# Nanobody mutations against an aminoglycoside phosphotransferase

The target is an aminoglycoside phosphotransferase from Pseudonocardiaceae.

Target sequence: MTDKDTLMWEARAQPGKLDQLLAWIDSTALPHLRKQPQFRSADVFRSAEDRAVVVIRFTGQLAPLPQPPAELLRREVHQWPFRYLGSA

Starting nanobody, numbered sequentially: QVQLVESGGGLVQAGGSLRLSCTASGRTISNYGMAWFRQAPGKERDRVSAIGAYLGLTWYHDSVKGRFTISRDNAKNTVYLQMNSLKPEDTAVYYCAALTPFDSGSPDNVAYWGQGTQVTVSS

Computed backbone of the complex, before any changes:
Amino acid sequence: MTDKDTLMWEARAQPGKLDQLLAWIDSTALPHLRKQPQFRSADVFRSAEDRAVVVIRFTGQLAPLPQPPAELLRREVHQWPFRYLGSA
Amino acid sequence: QVQLVESGGGLVQAGGSLRLSCTASGRTISNYGMAWFRQAPGKERDRVSAIGAYLGLTWYHDSVKGRFTISRDNAKNTVYLQMNSLKPEDTAVYYCAALTPFDSGSPDNVAYWGQGTQVTVSS
């Protein structure tokens, strides 16, 4: 069985759409994730270059996020599984 | 099972302010993203502003950015739209909406609509 317990999810918004993408994350993605029994936590980040990152920790098998509205994105969502090692 | 009731609309002169309220009954809205839409005569219903469920992240249509402020008070099960520096082109019926946390087959991604409140801005 995989030992990955963390998903790093990253999206690039169309120019001027980052706020809308972030609001979508908070309105749709986070409520969806919080309904998963294995959901532990999510941290949400933004950058100056229309980038949003969500780092999601799970107690079990990783769950996918819903797809954002395609018109908010300049390209497909990227995501990677990780193993959590701790925080300092 | 959620009913959304808007209030605070009315007639106001250009440059004035109004505060819209949207109170939910039947269920708490604390886990819903919320939005305000508006529809002017002969036009489609457009999203004006949105506020997220957990982080309070907000979005504004460019035509209202800097003039309108969305906020929520989960203890009162209420969402607000503070509208400042109103212009005649802001005239519309304003609708409160609760957003679905699922994939939406609808472009609006709305689970529940309010009945609307009229805002009329005279020059």
């Amino acid at each position: 069985m995989t030992d990955k317990d963390t998903l790093m999810w990253e999206a690039r918004a169309q120019p001027g759409k980052l706020d809308q993408l972030l609001a979508w994350i908070d309105s749709t993605a986070l409520p969806h994730l919080r309904k998963q029994p294995q959901f532990r936590s999510a941290d949400v980040f933004r950058s100056a270059e229309d980038r949003a990152v969500v780092v999601i920790r799970f107690t079990g098998q990783l769950a996918p996020l819903p797809q954002p509205p395609a018109e908010l994105l300049r390209r497909e969502v990227h995501q990677w599984p990780f193993r959590y090692l701790g925080s300092a | 099972q959620v009913q959304l009731v808007e209030s605070g609309g009315g007639l106001v002169q250009a440059g004035g302010s109004l505060r819209l309220s949207c109170t939910a009954s039947g269920r708490t809205i604390s886990n819903y993203g919320m939005a305000w839409f508006r529809q002017a005569p002969g036009k489609e219903r457009d999203r004006v502003s949105a506020i997220g469920a957990y982080l309070g992240l907000t979005w504004y249509h460019d035509s209202v950015k800097g003039r309108f402020t969305i906020s929520r008070d989960n203890a009162k099960n209420t969402v607000y739209l503070q509208m400042n520096s109103l212009k005649p082109e802001d005239t519309a019926v304003y609708y409160c909406a609760a957003l679905t946390p699922f994939d939406s087959g609808s472009p609006d991604n709305v689970a529940y609509w309010g009945q609307g409140t009229q805002v009329t801005v005279s020059s």

All structures, and all judgments of whether a mutation helps or harms binding, are computed rather than measured.

## 1. W59S

Binder W59, in CDR2, packs against target D19 and Q20. Predicted affinity after W59S stands below that of the starting design, which remains the incumbent. Serine reaches only Q20, and probably cannot replace the broad surface that the indole ring lays against this helix.

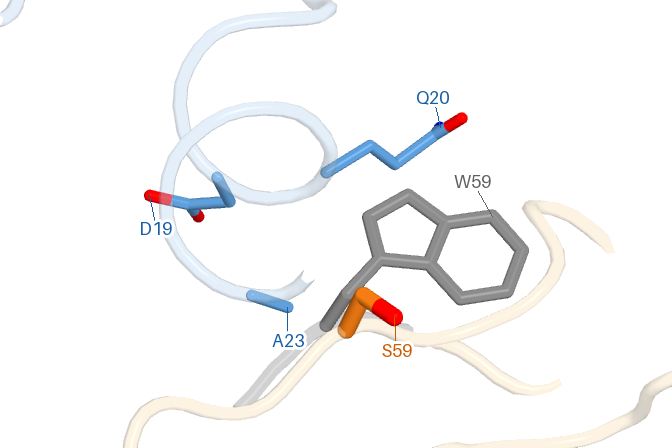
W59S with target D19, Q20 and A23, showing the old side chain in gray, the new one in orange and the target in blue. The close-ups each come from a single predicted structure, whose polar contacts are dashed; the discussion ignores those that don't recur across predictions.

## 2. Y54M+W59E

This candidate pairs another change at W59 with one at CDR2 residue Y54, which packs against target L30, P31 and R34 and hydrogen-bonds through its backbone to target D26. Y54M+W59E is predicted to weaken binding and is dropped.

Both new residues keep their predecessors' partners, but the pose shifts. Binder A53 trades one bond to target D26 for one to S27, binder P101 gains a bond to target W24, and binder N109 loses its bond to target T28. Removing two rings and placing a carboxylate beside target D19 could each contribute.

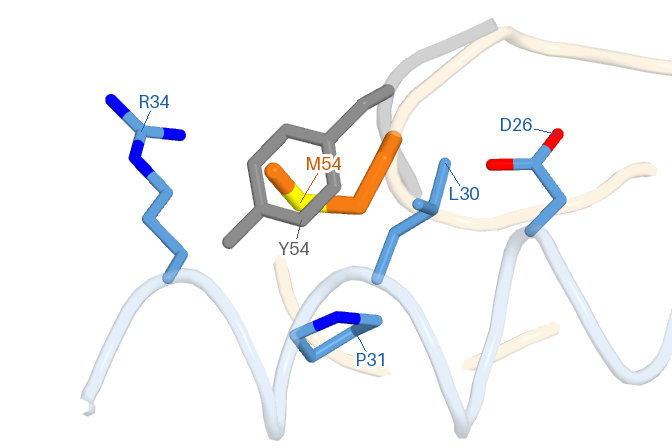
Y54M with target D26, L30, P31 and R34.

## 3. Y54N

Here Y54 alone changes, exchanging the ring that lies on target L30, P31 and R34 for an amide. The modelled effect is a large loss for binding, and the incumbent stays. No reliable pose emerges. A side chain that is both short and polar is probably a poor cover for this largely nonpolar patch.

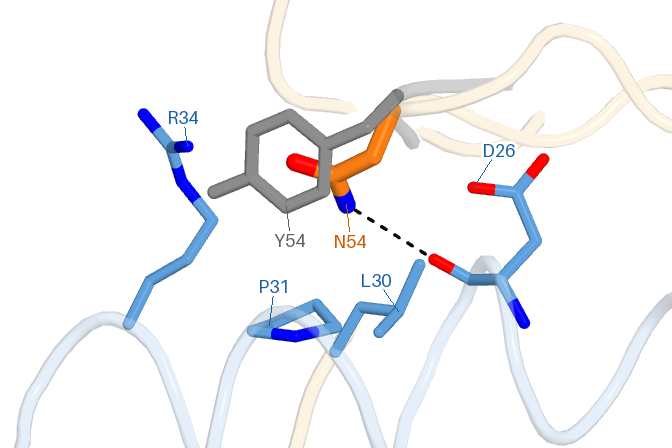
Y54N with target D26, L30, P31 and R34.

## 4. N31D

Binder N31, in CDR1, only grazes target P31. With N31D, the binder is expected to bind more readily, and this candidate becomes the incumbent. The aspartate makes light contact with target R34 as well as P31. Attraction to the positively charged arginine is a plausible reason, although no salt bridge is evident.

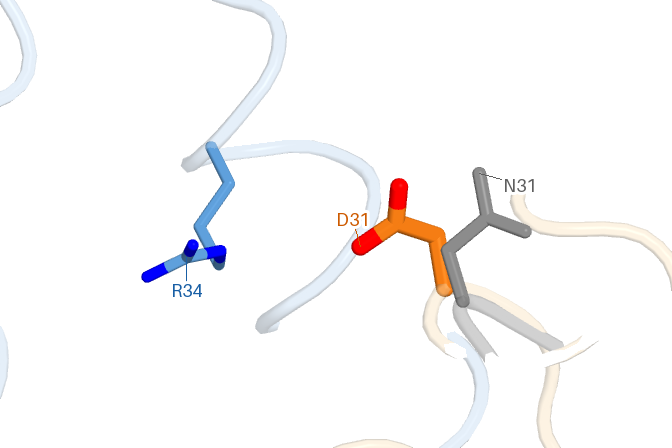
N31D with target R34.

## 5. S104L

Binder S104, in CDR3, has no persistent contact with the target. Against the incumbent, S104L likely loses on predicted binding and is set aside. Leucine does pack against target P66, so the contacts do not explain the result.

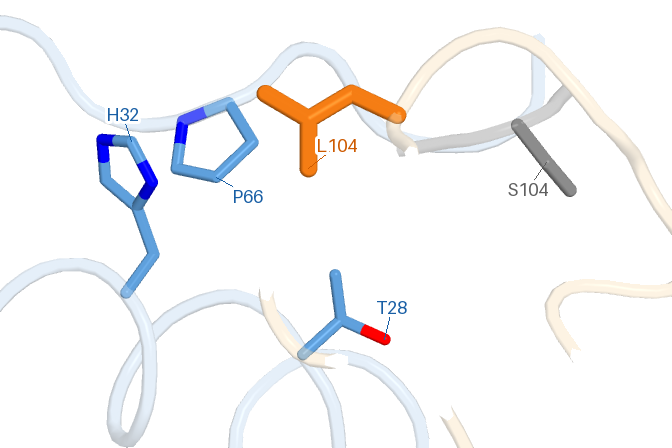
S104L with target T28, H32 and P66.

## 6. D103N+P107L

Both positions lie in CDR3. Binder D103 hydrogen-bonds to the backbone of target Q67, and binder P107 brushes target E71. The computed outcome is positive for binding, and both mutations are carried forward.

L107 packs against target Q20, P69 and L72, while N103 merely grazes target T28. Binder S104 now bonds to the target Q67 backbone and packs on P66. Binder P101 gains contact with target H32, and binder N109 loses its bond to T28. The leucine's nonpolar packing is a reasonable explanation, but this candidate cannot separate it from the loss of charge at 103.

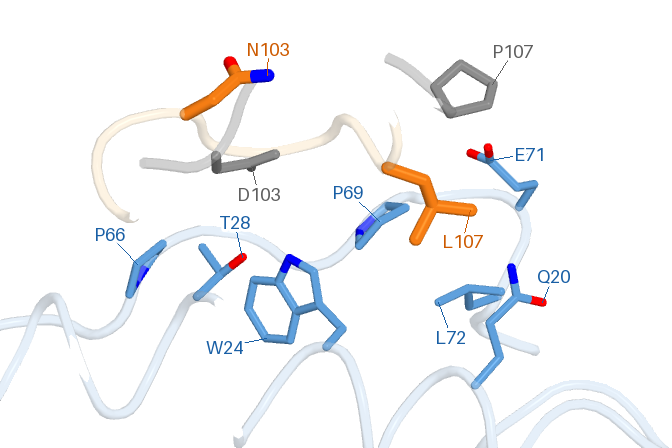
D103N+P107L with target Q20, W24, T28, P66, P69, E71 and L72.

## 7. Y54Q+T58Y

In the incumbent, Y54 hydrogen-bonds to target R34 in addition to its earlier contacts, while nearby T58 lightly touches target D19 and A23. Predicted affinity after Y54Q+T58Y falls below that of the incumbent, which is retained.

Q54 keeps the bonds to D26 and R34 but no longer packs on target P31, and Y58 adds no firm contact. Binder A53 loses a bond to target D26, and binder L107 loses target Q20. Reduced packing at 54 may be responsible, though neither mutation is isolated.

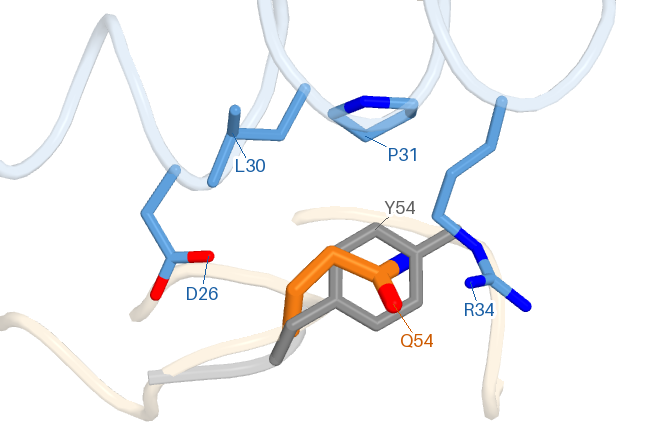
Y54Q with target D26, L30, P31 and R34.

## 8. Y54V

Y54V puts a small, branched hydrophobe in place of the tyrosine on target L30, P31 and R34. It is predicted to weaken binding and is not kept.

Valine touches all three residues but cannot hydrogen-bond to R34 through its side chain. In CDR3, N103 gains target P66, but P101 loses target P31 and H32, and F102 loses target K35. Taken together, the variants at 54 suggest that the site prefers tyrosine's combination of a broad ring and a polar tip.

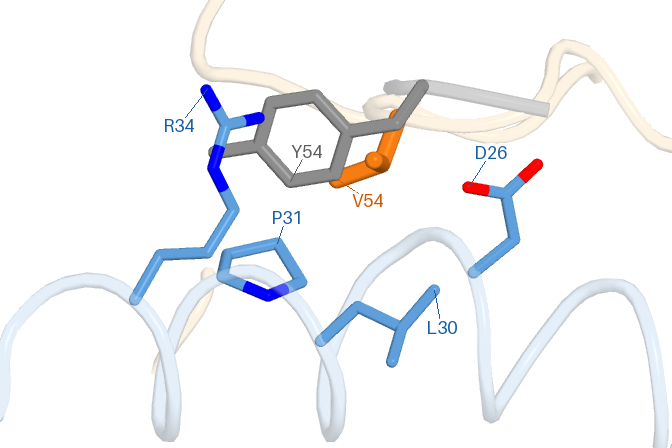
Y54V with target D26, L30, P31 and R34.

## 9. I51M+L57P

In CDR2, I51 is in marginal contact with target S27, while L57 packs against target L22 and D26 and bonds to D26 through its backbone. The pair is modelled as a large loss for binding and is discarded.

No dependable pose is obtained. Proline has no backbone NH to donate to D26 and may distort the loop, but a contribution from I51M cannot be excluded.

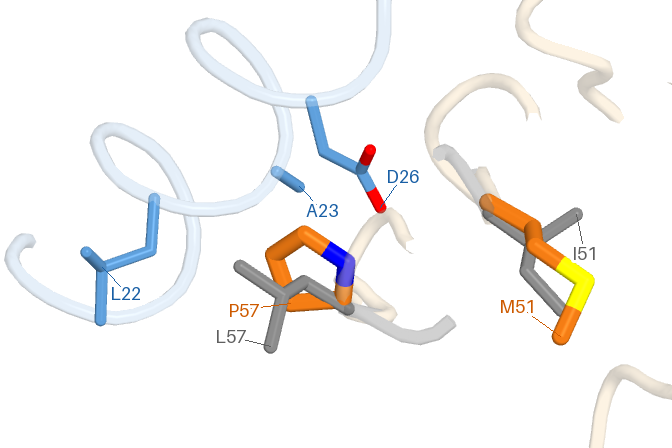
I51M+L57P overlaid on the incumbent's pose, with target L22, A23 and D26.

## 10. G33P+L55F

G33, in CDR1, skims target S27. L55, in CDR2, packs against target D26, L30 and V44 and makes another backbone bond to D26. With G33P+L55F, the binder is expected to bind far less readily, so the incumbent stands.

The candidate has no well-defined pose. Phenylalanine may be too bulky for the leucine's site, or proline may strain CDR1 where glycine was flexible.

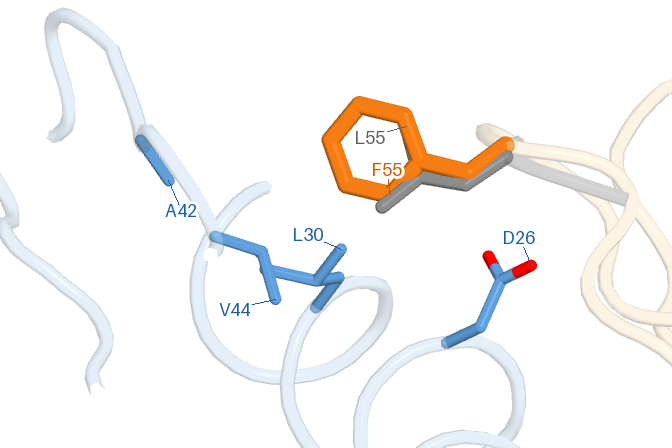
L55F with target D26, L30, A42 and V44.

## 11. G56S

Binder G56, in CDR2, also hydrogen-bonds to target D26 through its backbone. G56S likely ties with the incumbent on predicted binding and is not adopted.

Serine preserves the bond, as expected for an interaction that needs no side chain. CDR3 loses packing on target H32, K35 and P66 without an evident net cost.

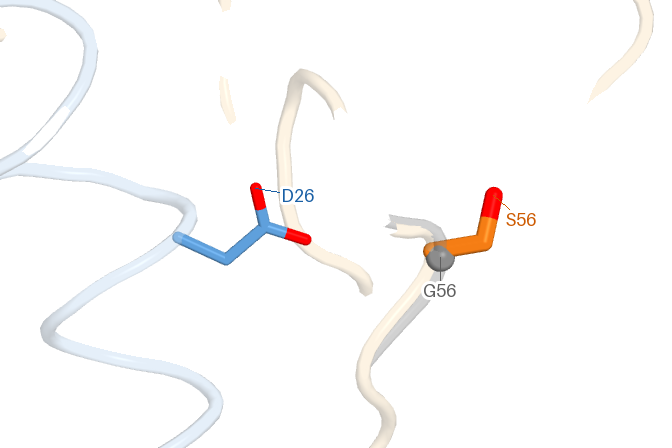
G56S with target D26.

## 12. P101T

Binder P101, in CDR3, packs against target P31, H32 and K35. The computed outcome of P101T is roughly flat for binding, and proline stays.

Threonine gives up H32 but keeps the other two partners and hydrogen-bonds to K35. That bond may offset the contacts lost between binder F102 and target K35, and between binder S104 and target P66 and Q67.

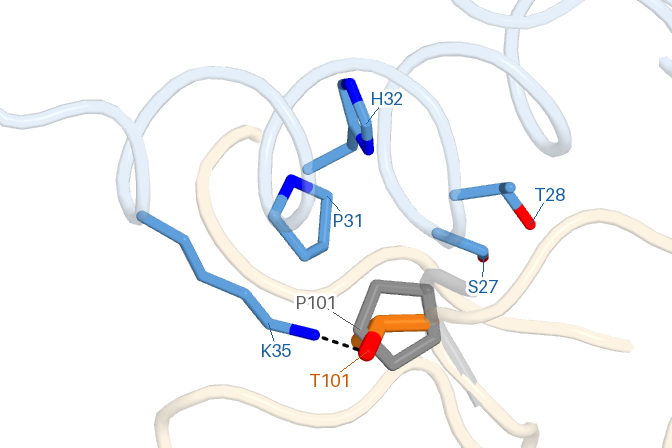
P101T with target S27, T28, P31, H32 and K35.

## 13. T100D

Binder T100, in CDR3, has only glancing contact with target T28. Predicted affinity after T100D stands above that of the incumbent, and the mutation is carried forward.

Aspartate is no more engaged than threonine, but the loop's other contacts change. Binder F102 gains target H32, binder S104 forms a backbone bond to target W24, and binder N109 recovers its bond to T28. Binder S104 and G105 release target Q67. The benefit is probably indirect, arising from how CDR3 sits.

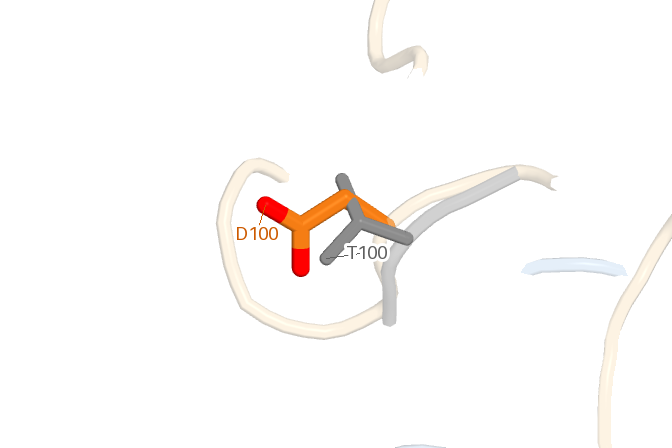
T100D, with no target residue close enough to be drawn.

## 14. L107G

Binder L107 now packs against target Q20, P69, E71 and L72. L107G is predicted to weaken binding greatly and is rejected.

Glycine makes no lasting contact, and binder S104 loses both target W24 and P66. The leucine therefore appears to anchor this stretch of CDR3, which glycine may also make more flexible.

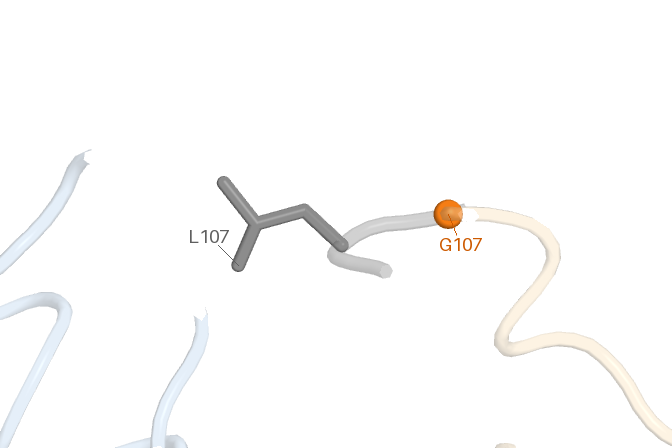
L107G with the previous binder overlaid on the new pose and no target residue close enough to be drawn.

## 15. L107K

L107K offers the same patch, target Q20, P69, E71 and L72, a long and positively charged side chain. The modelled result is a loss for binding, and leucine is retained.

Lysine finds no stable partner despite the acidic E71, and binder S104 loses its bond to target W24. The site seems to reward nonpolar bulk over length or opposite charge.

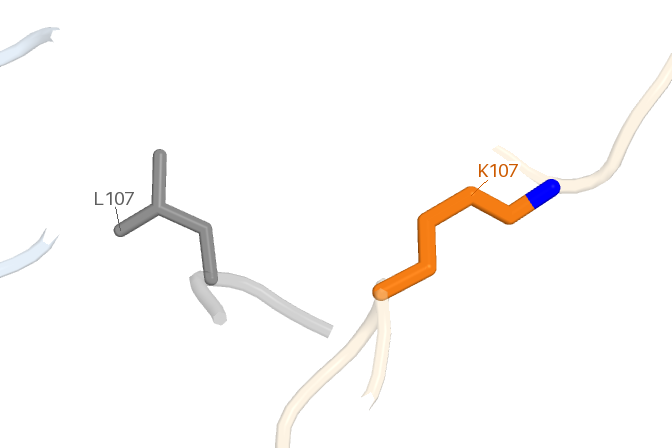
L107K with the previous binder overlaid on the new pose and no target residue close enough to be drawn.

## 16. D31M+G33R

In CDR1, D31 lightly touches target P31 and R34, and G33 lightly touches target S27. With D31M+G33R, the binder is expected to bind much less readily, and the incumbent is unchanged.

No credible pose results. The pair removes a negative charge near target R34 and puts a large cation where there was no side chain. Either could be responsible.

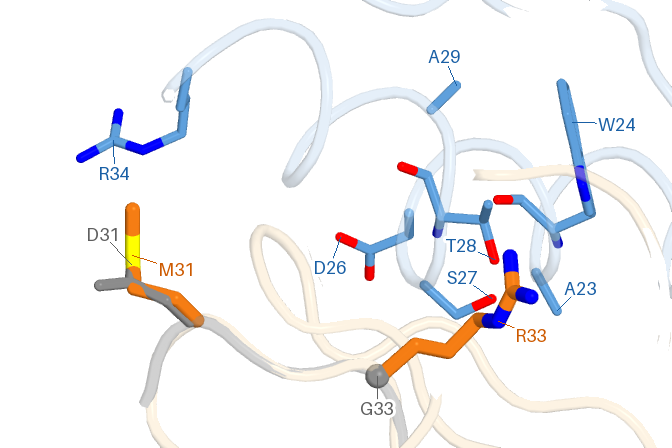
D31M+G33R overlaid on the incumbent's pose, with target A23, W24, D26, S27, T28, A29 and R34.

## Final design

The best design is candidate 13, carrying N31D+T100D+D103N+P107L. It is predicted to bind far better than the starting nanobody, and its interface is modelled with confidence.

Final sequence: QVQLVESGGGLVQAGGSLRLSCTASGRTISDYGMAWFRQAPGKERDRVSAIGAYLGLTWYHDSVKGRFTISRDNAKNTVYLQMNSLKPEDTAVYYCAALDPFNSGSLDNVAYWGQGTQVTVSS

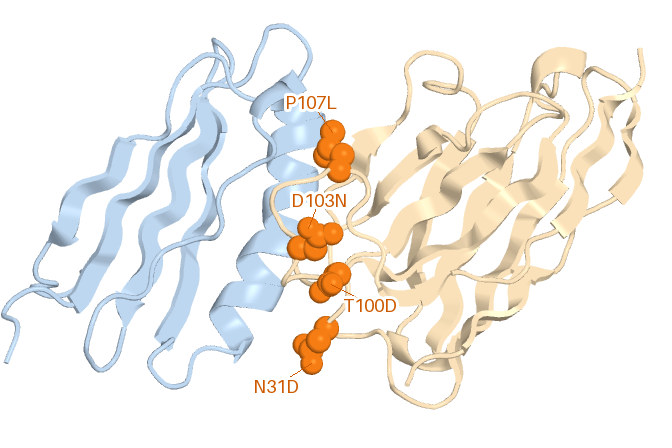
The final complex, with the target in pale blue, the binder in pale orange and the mutated side chains as orange spheres.

## What the target wants

The predictions favor an intact CDR2, whose backbone from A53 to L57 hydrogen-bonds to target D26. Around it, they favor tyrosine at binder position 54 for target L30, P31 and R34, and tryptophan at 59 for target Q20. The leucines at 55 and 57, changed only in paired mutations, cover target L30, V44 and L22.

In CDR3, the predictions favor leucine at 107 against target Q20, P69, E71 and L72. Binder P101 and F102 cover target P31, H32 and K35, while binder S104 and N109 bond to target W24 and T28. Aspartate is preferred at the peripheral binder positions 31 and 100, and serine at 56 or threonine at 101 is tolerated.

The predictions disfavor smaller side chains at binder positions 54 and 59, leucine at 104, and glycine or lysine at 107. Proline at 57, phenylalanine at 55 and replacements for G33 also warrant caution, although each appears only alongside a second mutation.